Target, an Mtc1 family protein: MATWTWRFEKSDGAETEPAVEPEEFTTQGDAESWLGEYWKPLLAGGAEQVRLFEDATEIYGPMSLKAAEEA

Starting antibody Fv, numbered sequentially along each chain: VH: QVQLVQSGAEVKKPGASVKVSCKASGYTFTDFFMHWVRQAPGQGLEWMGRIYPKYGQTKYAPRLQDRVTMTRDTSTSTVYMELSSLRSEDTAVYYCARSQVGIPNNLAYWGQGTTVTVSS VL: DVVMTQSPLSLPVTLGQPASISCKSSQSLVSKSGGTGLNWFQQRPGQSPRRLIYEVSNRSSGVPDRFSGSGSGTDFTLKISRVEAEDVGVYYCMQYLSIPPTFGQGTRLEIK

Structure prediction before any mutation:
């Protein structure tokens, strides 16, 4: 059974400790729903971007939590 | 202002392929998922898949994964959806839609739609 | 696939009166963390869909406060407290907890 996890980073890619306790998920949908619920407190606590992993494999990222609507 | 501008209407024969484009502006193109959703005449909405433009990673609806290909061109801020082996049931309006910050599967901004008609 | 079932499919409403649209999912939309992956969209005649509500109850920017969402588990409701003429259109719920994300069949709101 694959384990889905987030890696939390500053904008330069340096790993940081999230302000919301990280979790492990059994599905990608659960991982993404969790991010949707907590991304604002994660950003307020210093996480600026995230990467999604299935076990050791990076699925996508970095995805900015700070992205502006304008360029 | 986020804008998603799609290519024009297409008429195709069964068995052909169609490639629809979606040009993005008003934001950093590579920072957000782009999704494709279609709507058959008088019907509801069907999610087709998504692409993460930074690396070109895709996830497709299982029903369509053998026929759909999504790509992007970061130099023109454009995503493409190609659907092959067209059938009459593929007649629909095809929309691109961009995600929201923090919520990858949330379809916050939509293109104007592209009508694809498949007829013999 | 998660099946999303809306009711009613057609909803004639008198201007200024409330409207309520139900959406039921074939399985719970509550994630491991307790979050709920449900959105509402509005599609006005001849236009693209527009997101109204995300995560059950959060209004998108620019959406009037007469729109509200509620519900949990498998049962969700979109309410319009006082229907206005510009509210005419088709309303869709969508789940995104499971891949593929799936939509309800739509509810057509019209002024009678």
């Amino acid at each position: 059974m694959a384990t889905w996890t987030w890696r939390f980073e500053k904008s330069d890619g340096a790993e940081t400790e999230p302000a919301v306790e990280p979790e492990e998920f059994t599905t990608q949908g659960d991982a993404e729903s969790w991010l949707g619920e907590y991304w604002k407190p994660l950003l307020a606590g210093g996480a600026e971007q995230v990467r999604l992993f299935e076990d050791a494999t990076e699925i996508y990222g970095p995805m900015s939590l700070k992205a502006a609507e304008e360029a | 202002q986020v804008q998603l501008v799609q290519s024009g209407a297409e008429v195709k024969k069964p068995g052909a392929s169609v490639k629809v484009s979606c040009k993005a502006s008003g934001y950093t193109f590579t920072d957000f998922f782009m999704h494709w959703v279609r709507q058959a005449p008088g019907q509801g909405l069907e999610w087709m898949g998504r692409i993460y433009p930074k690396y070109g990673q895709t996830k497709y609806a299982p029903r369509l994964q053998d026929r759909v290909t999504m790509t992007r061109d970061t130099s023109t801020s454009t995503v493409y959806m190609e659907l092959s082996s067209l059938r009459s049931e593929d007649t629909a309006v095809y929309y691109c839609a961009r995600s929201q910050v923090g919520i990858p599967n949330n379809l916050a901004y939509w293109g104007q739609g592209t009508t694809v008609t498949v007829s013999s | 696939d998660v099946v999303m079932t809306q009711s009613p499919l057609s909803l004639p409403v008198t201007l200024g009166q409330p409207a309520s649209i139900s959406c039921k999912s074939s399985q719970s939309l509550v994630s491991k963390s307790g979050g709920t992956g449900l959105n509402w969209f509005q599609q006005r005649p001849g236009q693209s869909p527009r997101r109204l509500i995300y995560e059950v109850s959060n209004r998108s920017s620019g959406v009037p406060d007469r729109f509200s969402g509620s519900g949990s588990g498998t049962d969700f409701t979109l309410k319009i407290s006082r229907v206005e003429a510009e509210d005419v259109g088709v309303y869709y719920c969508m789940q995104y907890l499971s891949i593929p994300p799936t939509f309800g069949q739509g509810t057509r709101l019209e002024i009678k």

All structures and binding outcomes here are computed predictions, not measurements.

## Variant 1: heavy-chain 31 and 105

The mutations are heavy-chain aspartate 31 to leucine and asparagine 105 to histidine. Asp31 grazes target Met63 and Ala67, while Asn105 hydrogen-bonds to target Glu32. Predicted binding under this pair is severely impaired, and the starting design remains the reference. No reliable complex emerges, so disruption of the Glu32 bond is only a possible cause.

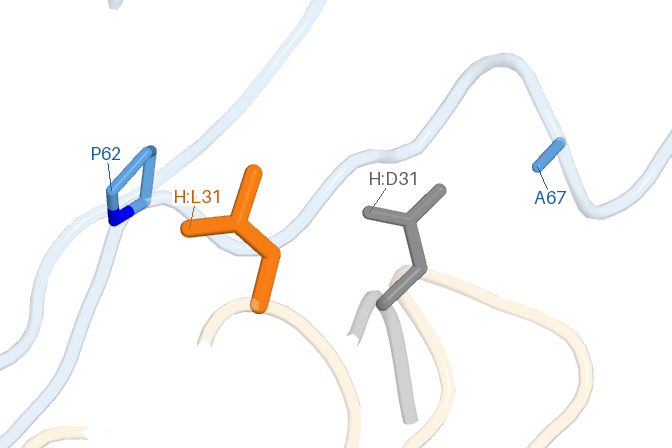
Heavy-chain aspartate 31 (gray) to leucine (orange), with target Pro62 and Ala67 in blue. The close-ups each come from a single predicted structure, whose polar contacts are dashed; the text counts only contacts that most of the models share.

## Variant 2: heavy-chain 101

Heavy-chain valine 101 to methionine replaces a residue nestled against target Trp39, Leu65 and Ala67. After this mutation, the binder is expected to bind more loosely, so valine stays. The variant cannot be placed with confidence, but a long, flexible side chain may fit this hydrophobic patch poorly.

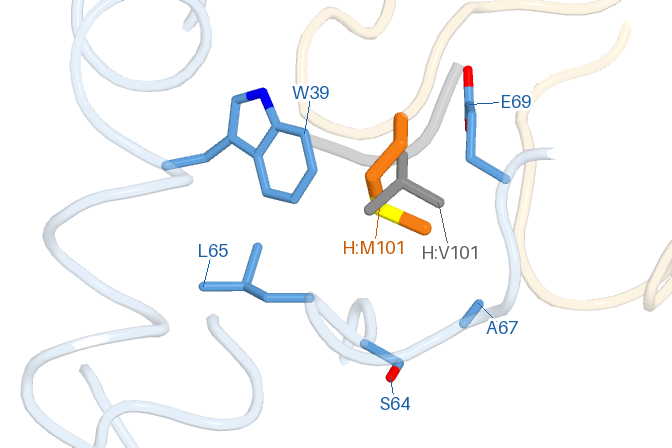
Heavy-chain valine 101 to methionine, with target Trp39, Leu65 and Ala67.

## Variant 3: heavy-chain 33

Heavy-chain phenylalanine 33 to tyrosine adds a hydroxyl to a ring resting on target Tyr60 and Met63. Modelled engagement of the target wanes sharply, and the reference holds. The bound geometry is uncertain; the site may lack room or a partner for the hydroxyl.

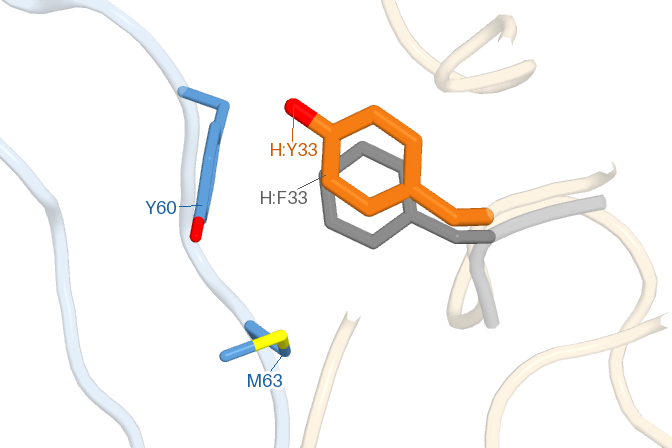
Heavy-chain phenylalanine 33 to tyrosine, with target Tyr60 and Met63.

## Variant 4: heavy-chain 103, light-chain 37

Here heavy-chain isoleucine 103 to glutamine is examined with light-chain glycine 37 to glutamate. Ile103 lies against Gly36 of the target helix, and Gly37 just reaches target Ser33. Predicted binding is greatly enhanced, and this variant becomes the reference.

Gln103 keeps the Gly36 contact, while light-chain Glu37 packs against target Ser33 and hydrogen-bonds to it. That bond plausibly helps, though neither mutation is tested alone. The gain comes despite lost hydrogen bonds to target Ile59 and Glu37, and despite light-chain Glu55 now sitting near the like-charged target Glu37.

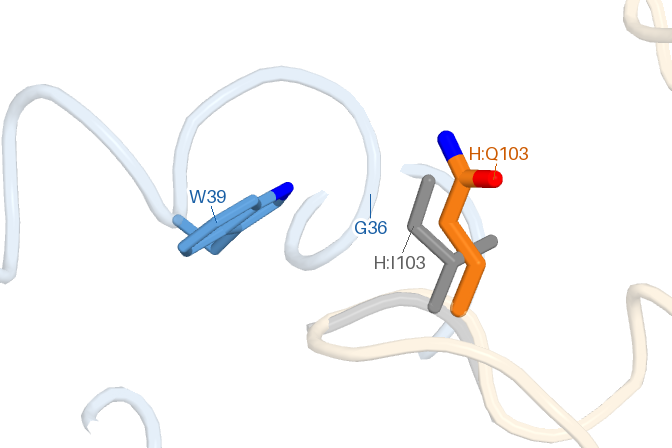
Heavy-chain isoleucine 103 to glutamine, with target Gly36 and Trp39.

## Variant 5: heavy-chain 103, light-chain 32

Heavy-chain glutamine 103 to asparagine accompanies light-chain lysine 32 to isoleucine. Gln103 touches target Gly36. Lys32 forms a salt bridge with target Glu23, hydrogen-bonds to the Glu24 backbone, and contacts Phe25 and Asp30. Think of the pair as a large downgrade to predicted binding; neither is kept. Asn103 still meets Gly36 and Ile32 retains Phe25 and Asp30, so the missing links to Glu23 and Glu24 are the likelier cause.

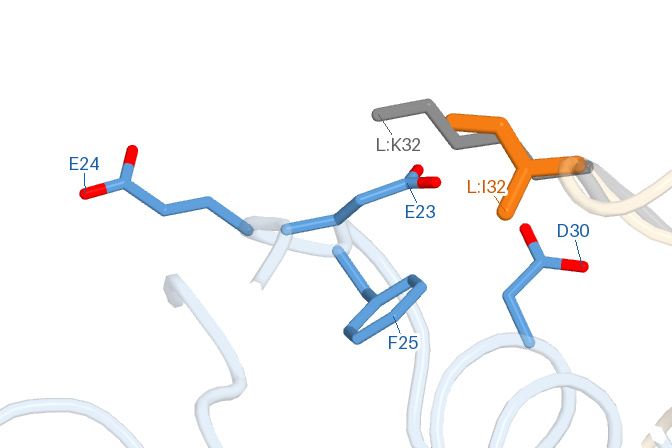
Light-chain lysine 32 to isoleucine, with target Glu23, Glu24, Phe25 and Asp30.

## Variant 6: heavy-chain 52

Heavy-chain tyrosine 52 to isoleucine removes a side chain that hydrogen-bonds to the target Pro62 backbone and leans on Met63. The sequence containing it is predicted to bind far more loosely and is dropped. Ile52 touches target Tyr60 and Met63, but heavy-chain Tyr55, Gln57 and Val101 each lose packing. A flat ring may be needed to seat this part of the interface.

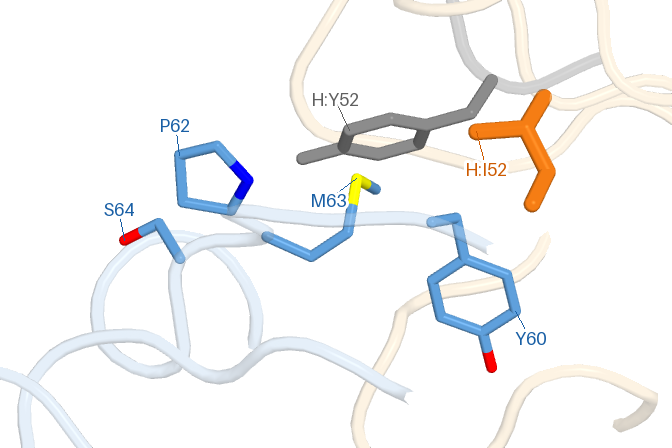
Heavy-chain tyrosine 52 to isoleucine, with target Tyr60, Pro62 and Met63.

## Variant 7: heavy-chain 100, light-chain 32

Heavy-chain glutamine 100 to alanine comes with light-chain lysine 32 to proline. Gln100 only brushes target Glu69, whereas Lys32 holds target Glu23, Glu24, Phe25 and Asp30. Computed binding under these mutations is greatly impaired, leaving the reference unchanged. Ala100 makes no lasting contact, and Pro32 keeps only packing against Asp30. Proline has neither a charge nor a backbone NH, which probably accounts for much of the loss.

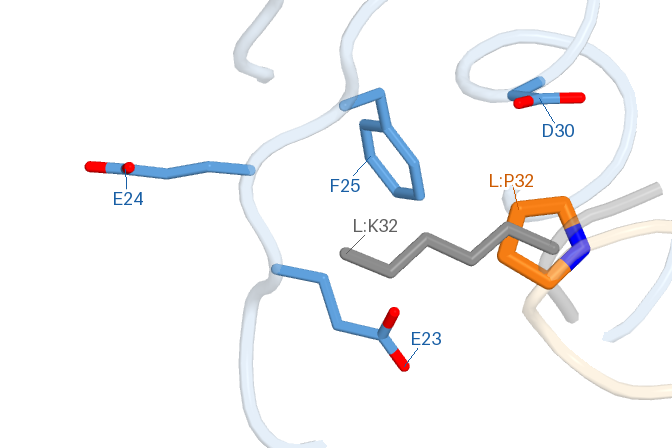
Light-chain lysine 32 to proline, with target Glu23, Glu24, Phe25 and Asp30.

## Variant 8: heavy-chain 57, light-chain 33

The mutations are heavy-chain glutamine 57 to tryptophan and light-chain serine 33 to asparagine. Gln57 contacts target Tyr60 and hydrogen-bonds to the Gly61 backbone; the serine rests on target Trp34. After both, the binder is expected to bind much more loosely, and the reference stands. Asn33 keeps the Trp34 contact. Trp57 covers Tyr60 and Gly61 without the hydrogen bond, and heavy-chain Tyr55 loses Gly61, suggesting crowding.

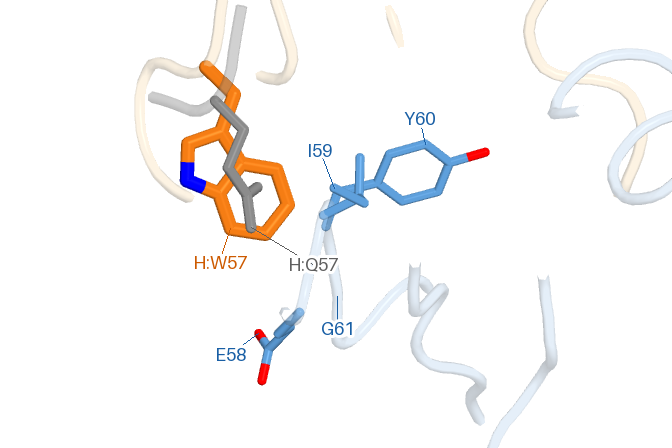
Heavy-chain glutamine 57 to tryptophan, with target Glu58 through Gly61.

## Variant 9: heavy-chain 32 and 101

Heavy-chain phenylalanine 32 to tyrosine joins valine 101 to threonine. Phe32 sits on target Ala67. Val101 contacts target Trp39, Leu65, Ala67 and Glu69, bonding to the last through its own backbone. Modelled engagement persists about unchanged, as does the reference. Tyr32 only skims Ala67 through Glu69, while Thr101 retains Trp39 and Leu65, probably because it shares valine's branched shape.

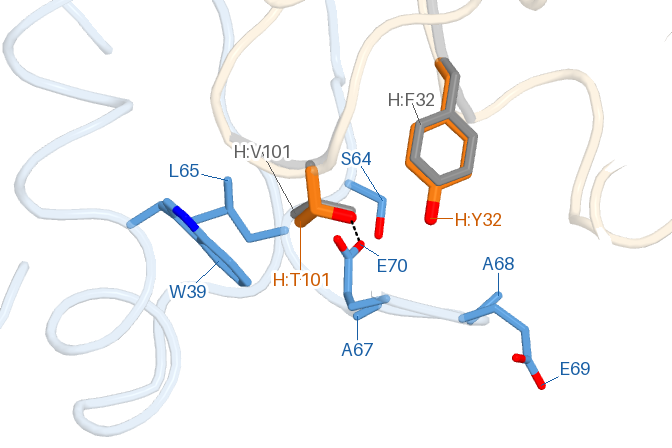
Heavy-chain valine 101 to threonine and phenylalanine 32 to tyrosine, with target Trp39, Leu65, Ala67 and Glu69.

## Variant 10: heavy-chain 104

Here heavy-chain proline 104 to tyrosine is examined, at a position lying against target Glu32. Predicted binding is strongly diminished by it, so proline stays. No dependable structure shows why, but tyrosine may crowd the target helix or loosen a loop that proline stiffens.

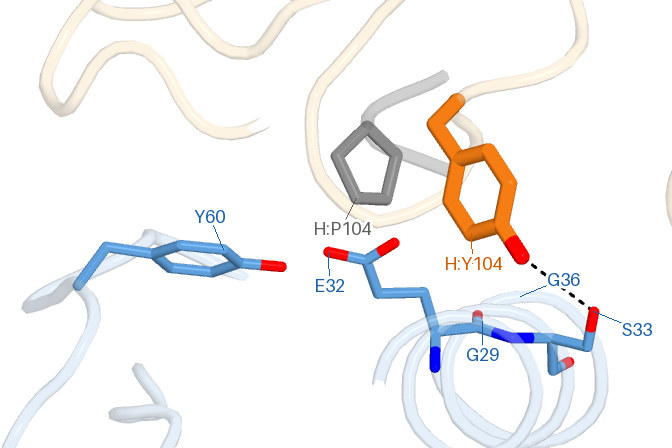
Heavy-chain proline 104 to tyrosine, with target Glu32, Ser33, Gly36 and Tyr60.

## Variant 11: heavy-chain 100 and 101

Heavy-chain glutamine 100 to aspartate is paired with valine 101 to asparagine. Gln100 grazes target Glu69, and Val101 fills the target patch around Trp39 and Leu65. This is a downgrade to predicted binding and is not carried forward. Asp100 finds no stable partner. Asn101 bonds to target Trp39 and Glu70 but gives up Leu65, Ala67 and Glu69, suggesting that polar bonds substitute poorly for packing here.

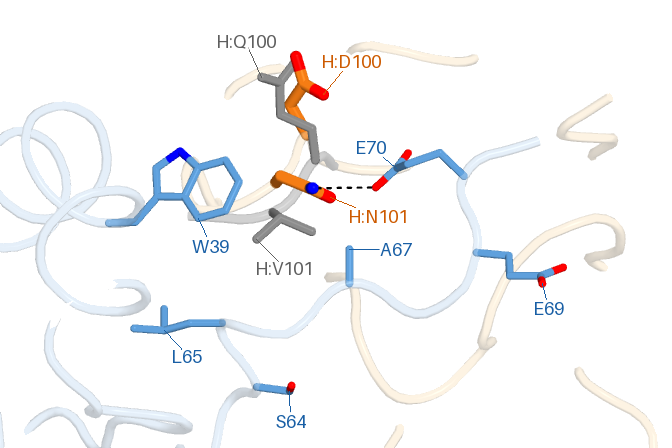
Heavy-chain valine 101 to asparagine and glutamine 100 to aspartate, with target Trp39, Leu65, Glu69 and Glu70.

## Variant 12: heavy-chain 32 and 55

Heavy-chain phenylalanine 32 to tyrosine now accompanies tyrosine 55 to serine. Phe32 contacts target Ala67, and Tyr55 covers target Gly61 and Pro62. The sequence containing both is predicted to bind about as tightly as the reference, which stays. Tyr32 hydrogen-bonds to the target Ala68 backbone. Ser55 hardly reaches Gly61, but heavy-chain Tyr52 picks up Gly61 and Pro62, perhaps compensating.

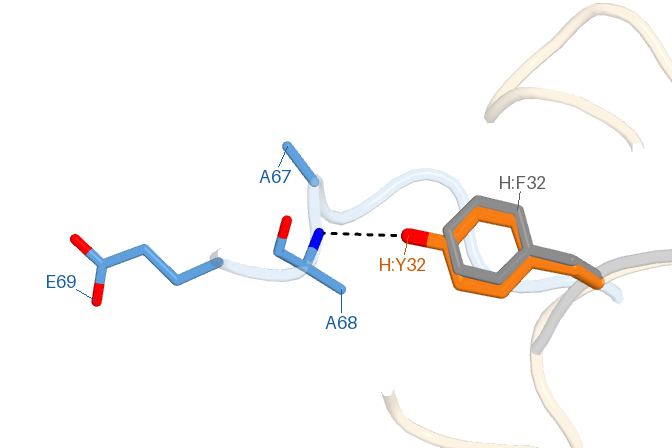
Heavy-chain phenylalanine 32 to tyrosine, with target Ala67, Ala68 and Glu69.

## Variant 13: heavy-chain 101, light-chain 35

Heavy-chain valine 101 to isoleucine comes with light-chain glycine 35 to leucine. Val101 occupies the target's Trp39 patch, and Gly35 brushes target Ser33. Computed binding under the pair is roughly preserved, and neither is adopted. Ile101 contacts target Trp39, Leu65 and Ala67, consistent with a preference for branching at the beta carbon. Leu35 reaches target Glu37 without evident benefit.

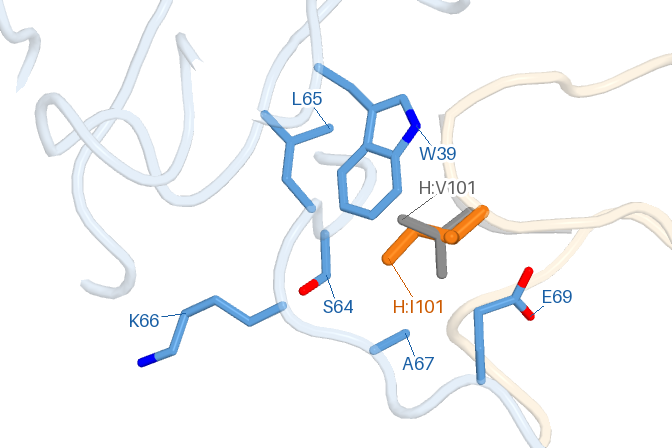
Heavy-chain valine 101 to isoleucine, with target Trp39, Leu65 and Ala67.

## Variant 14: heavy-chain 50

Heavy-chain arginine 50 to asparagine replaces a salt-bridge partner of target Glu32. After this mutation, the binder is expected to bind tighter, and it becomes the reference. Asn50 has no persistent target contact. Elsewhere, heavy-chain Val2 meets target Glu70, and light-chain Glu55 is no longer close to target Glu37. The local contacts do not explain the gain; burying arginine may cost more than its salt bridge returns.

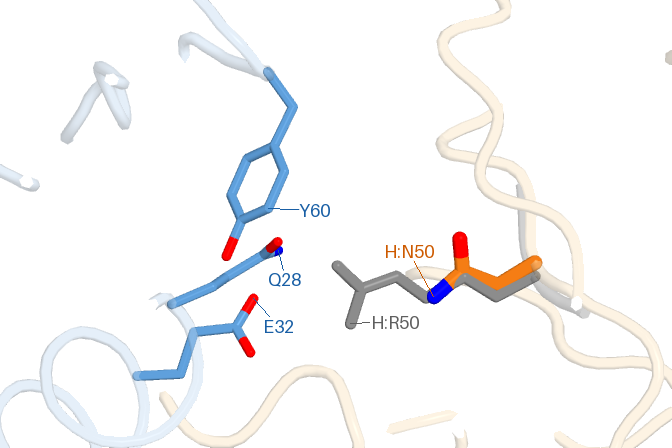
Heavy-chain arginine 50 to asparagine, with target Gln28, Glu32 and Tyr60.

## Variant 15: heavy-chain 31, light-chain 37

Heavy-chain aspartate 31 to tryptophan joins light-chain glutamate 37 to asparagine. The aspartate rests on target Ala67, and the glutamate packs against and bonds to target Ser33. Modelled engagement falls steeply, so the reference holds. Trp31 contacts target Ser64 instead, and heavy-chain contacts with target Ala68, Glu70 and Ala71 disappear. Asn37 keeps the hydrogen bond but not the packing. Either a displaced target tail or looser helix contact could be responsible.

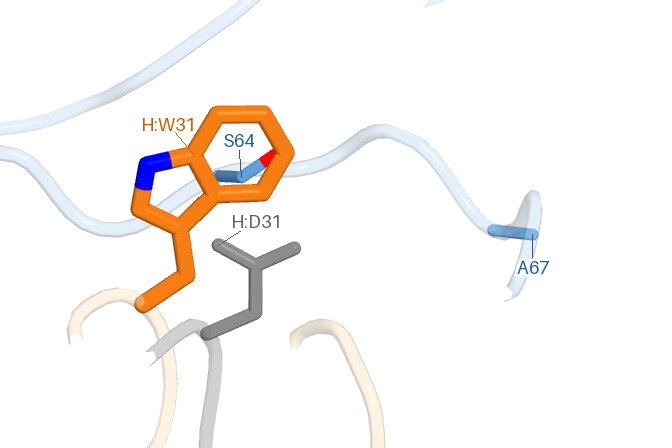
Heavy-chain aspartate 31 to tryptophan, with target Ser64 and Ala67.

## Variant 16: heavy-chain 32 and 101

Here heavy-chain phenylalanine 32 to methionine is examined with valine 101 to leucine. Phe32 spans target Ala67 through Glu69, and Val101 contacts target Trp39, Leu65, Ala67 and Glu69. Predicted binding is greatly diminished, and both are dropped. Met32 merely grazes Glu69. Leu101 keeps the hydrophobic patch and adds target Lys66 but loses Glu69. Contacts with target Glu70 and Ala71 also vanish, pointing to a poorer hold on the tail.

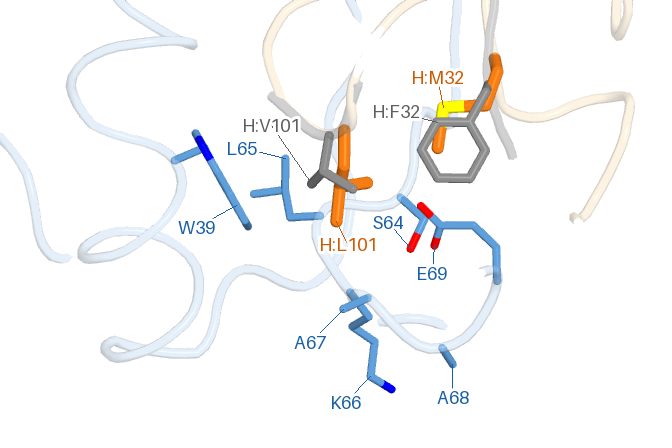
Heavy-chain valine 101 to leucine and phenylalanine 32 to methionine, with target Trp39 and Leu65 through Glu69.

## Variant 17: heavy-chain 52 and 55

Heavy-chain tyrosine 52 to phenylalanine accompanies tyrosine 55 to lysine. Tyr52 bonds to the target Pro62 backbone and touches Met63; Tyr55 covers target Gly61 and Pro62. Think of the pair as an upgrade to predicted binding, giving a new reference. Phe52 spans Gly61 through Met63, while heavy-chain Lys54 takes over the Pro62 bond. Lys55 forms a salt bridge with target Glu58, though near the like-charged target Arg51. Broader ring packing and the new charge pair may both contribute.

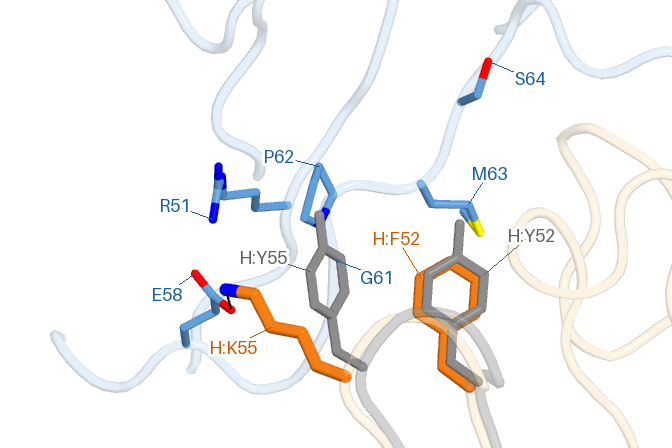
Heavy-chain tyrosine 52 to phenylalanine and tyrosine 55 to lysine, with target Arg51, Glu58, Pro62 and Met63.

## What the predictions favor

The best design overall is variant 17: VH: QVQLVQSGAEVKKPGASVKVSCKASGYTFTDFFMHWVRQAPGQGLEWMGNIFPKKGQTKYAPRLQDRVTMTRDTSTSTVYMELSSLRSEDTAVYYCARSQVGQPNNLAYWGQGTTVTVSS VL: DVVMTQSPLSLPVTLGQPASISCKSSQSLVSKSGGTELNWFQQRPGQSPRRLIYEVSNRSSGVPDRFSGSGSGTDFTLKISRVEAEDVGVYYCMQYLSIPPTFGQGTRLEIK

It carries heavy-chain Asn50, Phe52, Lys55 and Gln103 with light-chain Glu37. Its interface is confidently modelled, and its predicted binding is far better than the starting design's.

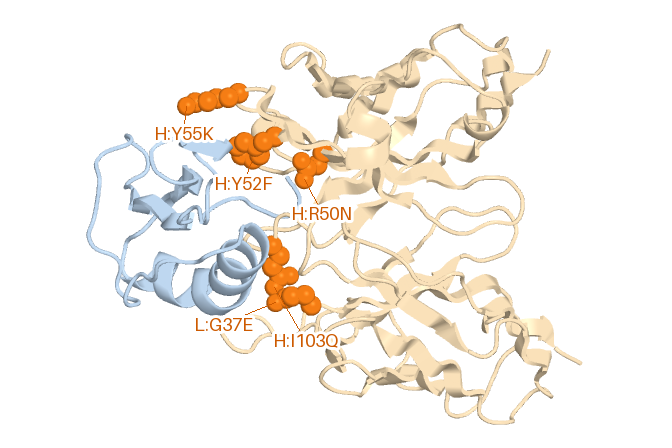
The final complex, with the target pale blue, the binder pale orange and the mutated side chains as orange spheres.

On the light chain, the predictions favor lysine at 32 for the target's acidic Glu23 and Glu24 loop, and glutamate at 37 for target Ser33. On the heavy chain, they favor aromatic rings at 33 and 52 against target Tyr60 through Met63, another at 32 along the target's tail, and a beta-branched residue at 101 against target Trp39 and Leu65. Heavy-chain Lys55 and Gln57 suit target Glu58, while heavy-chain Pro104 and Asn105 meet target Glu32, with asparagine preferred over arginine at 50.

Single mutations argue against heavy-chain Tyr33, Ile52, Met101 and Tyr104. Paired mutations argue, less directly, against bulky residues at heavy-chain 31 and 57 and against replacing light-chain Lys32 with a nonpolar side chain.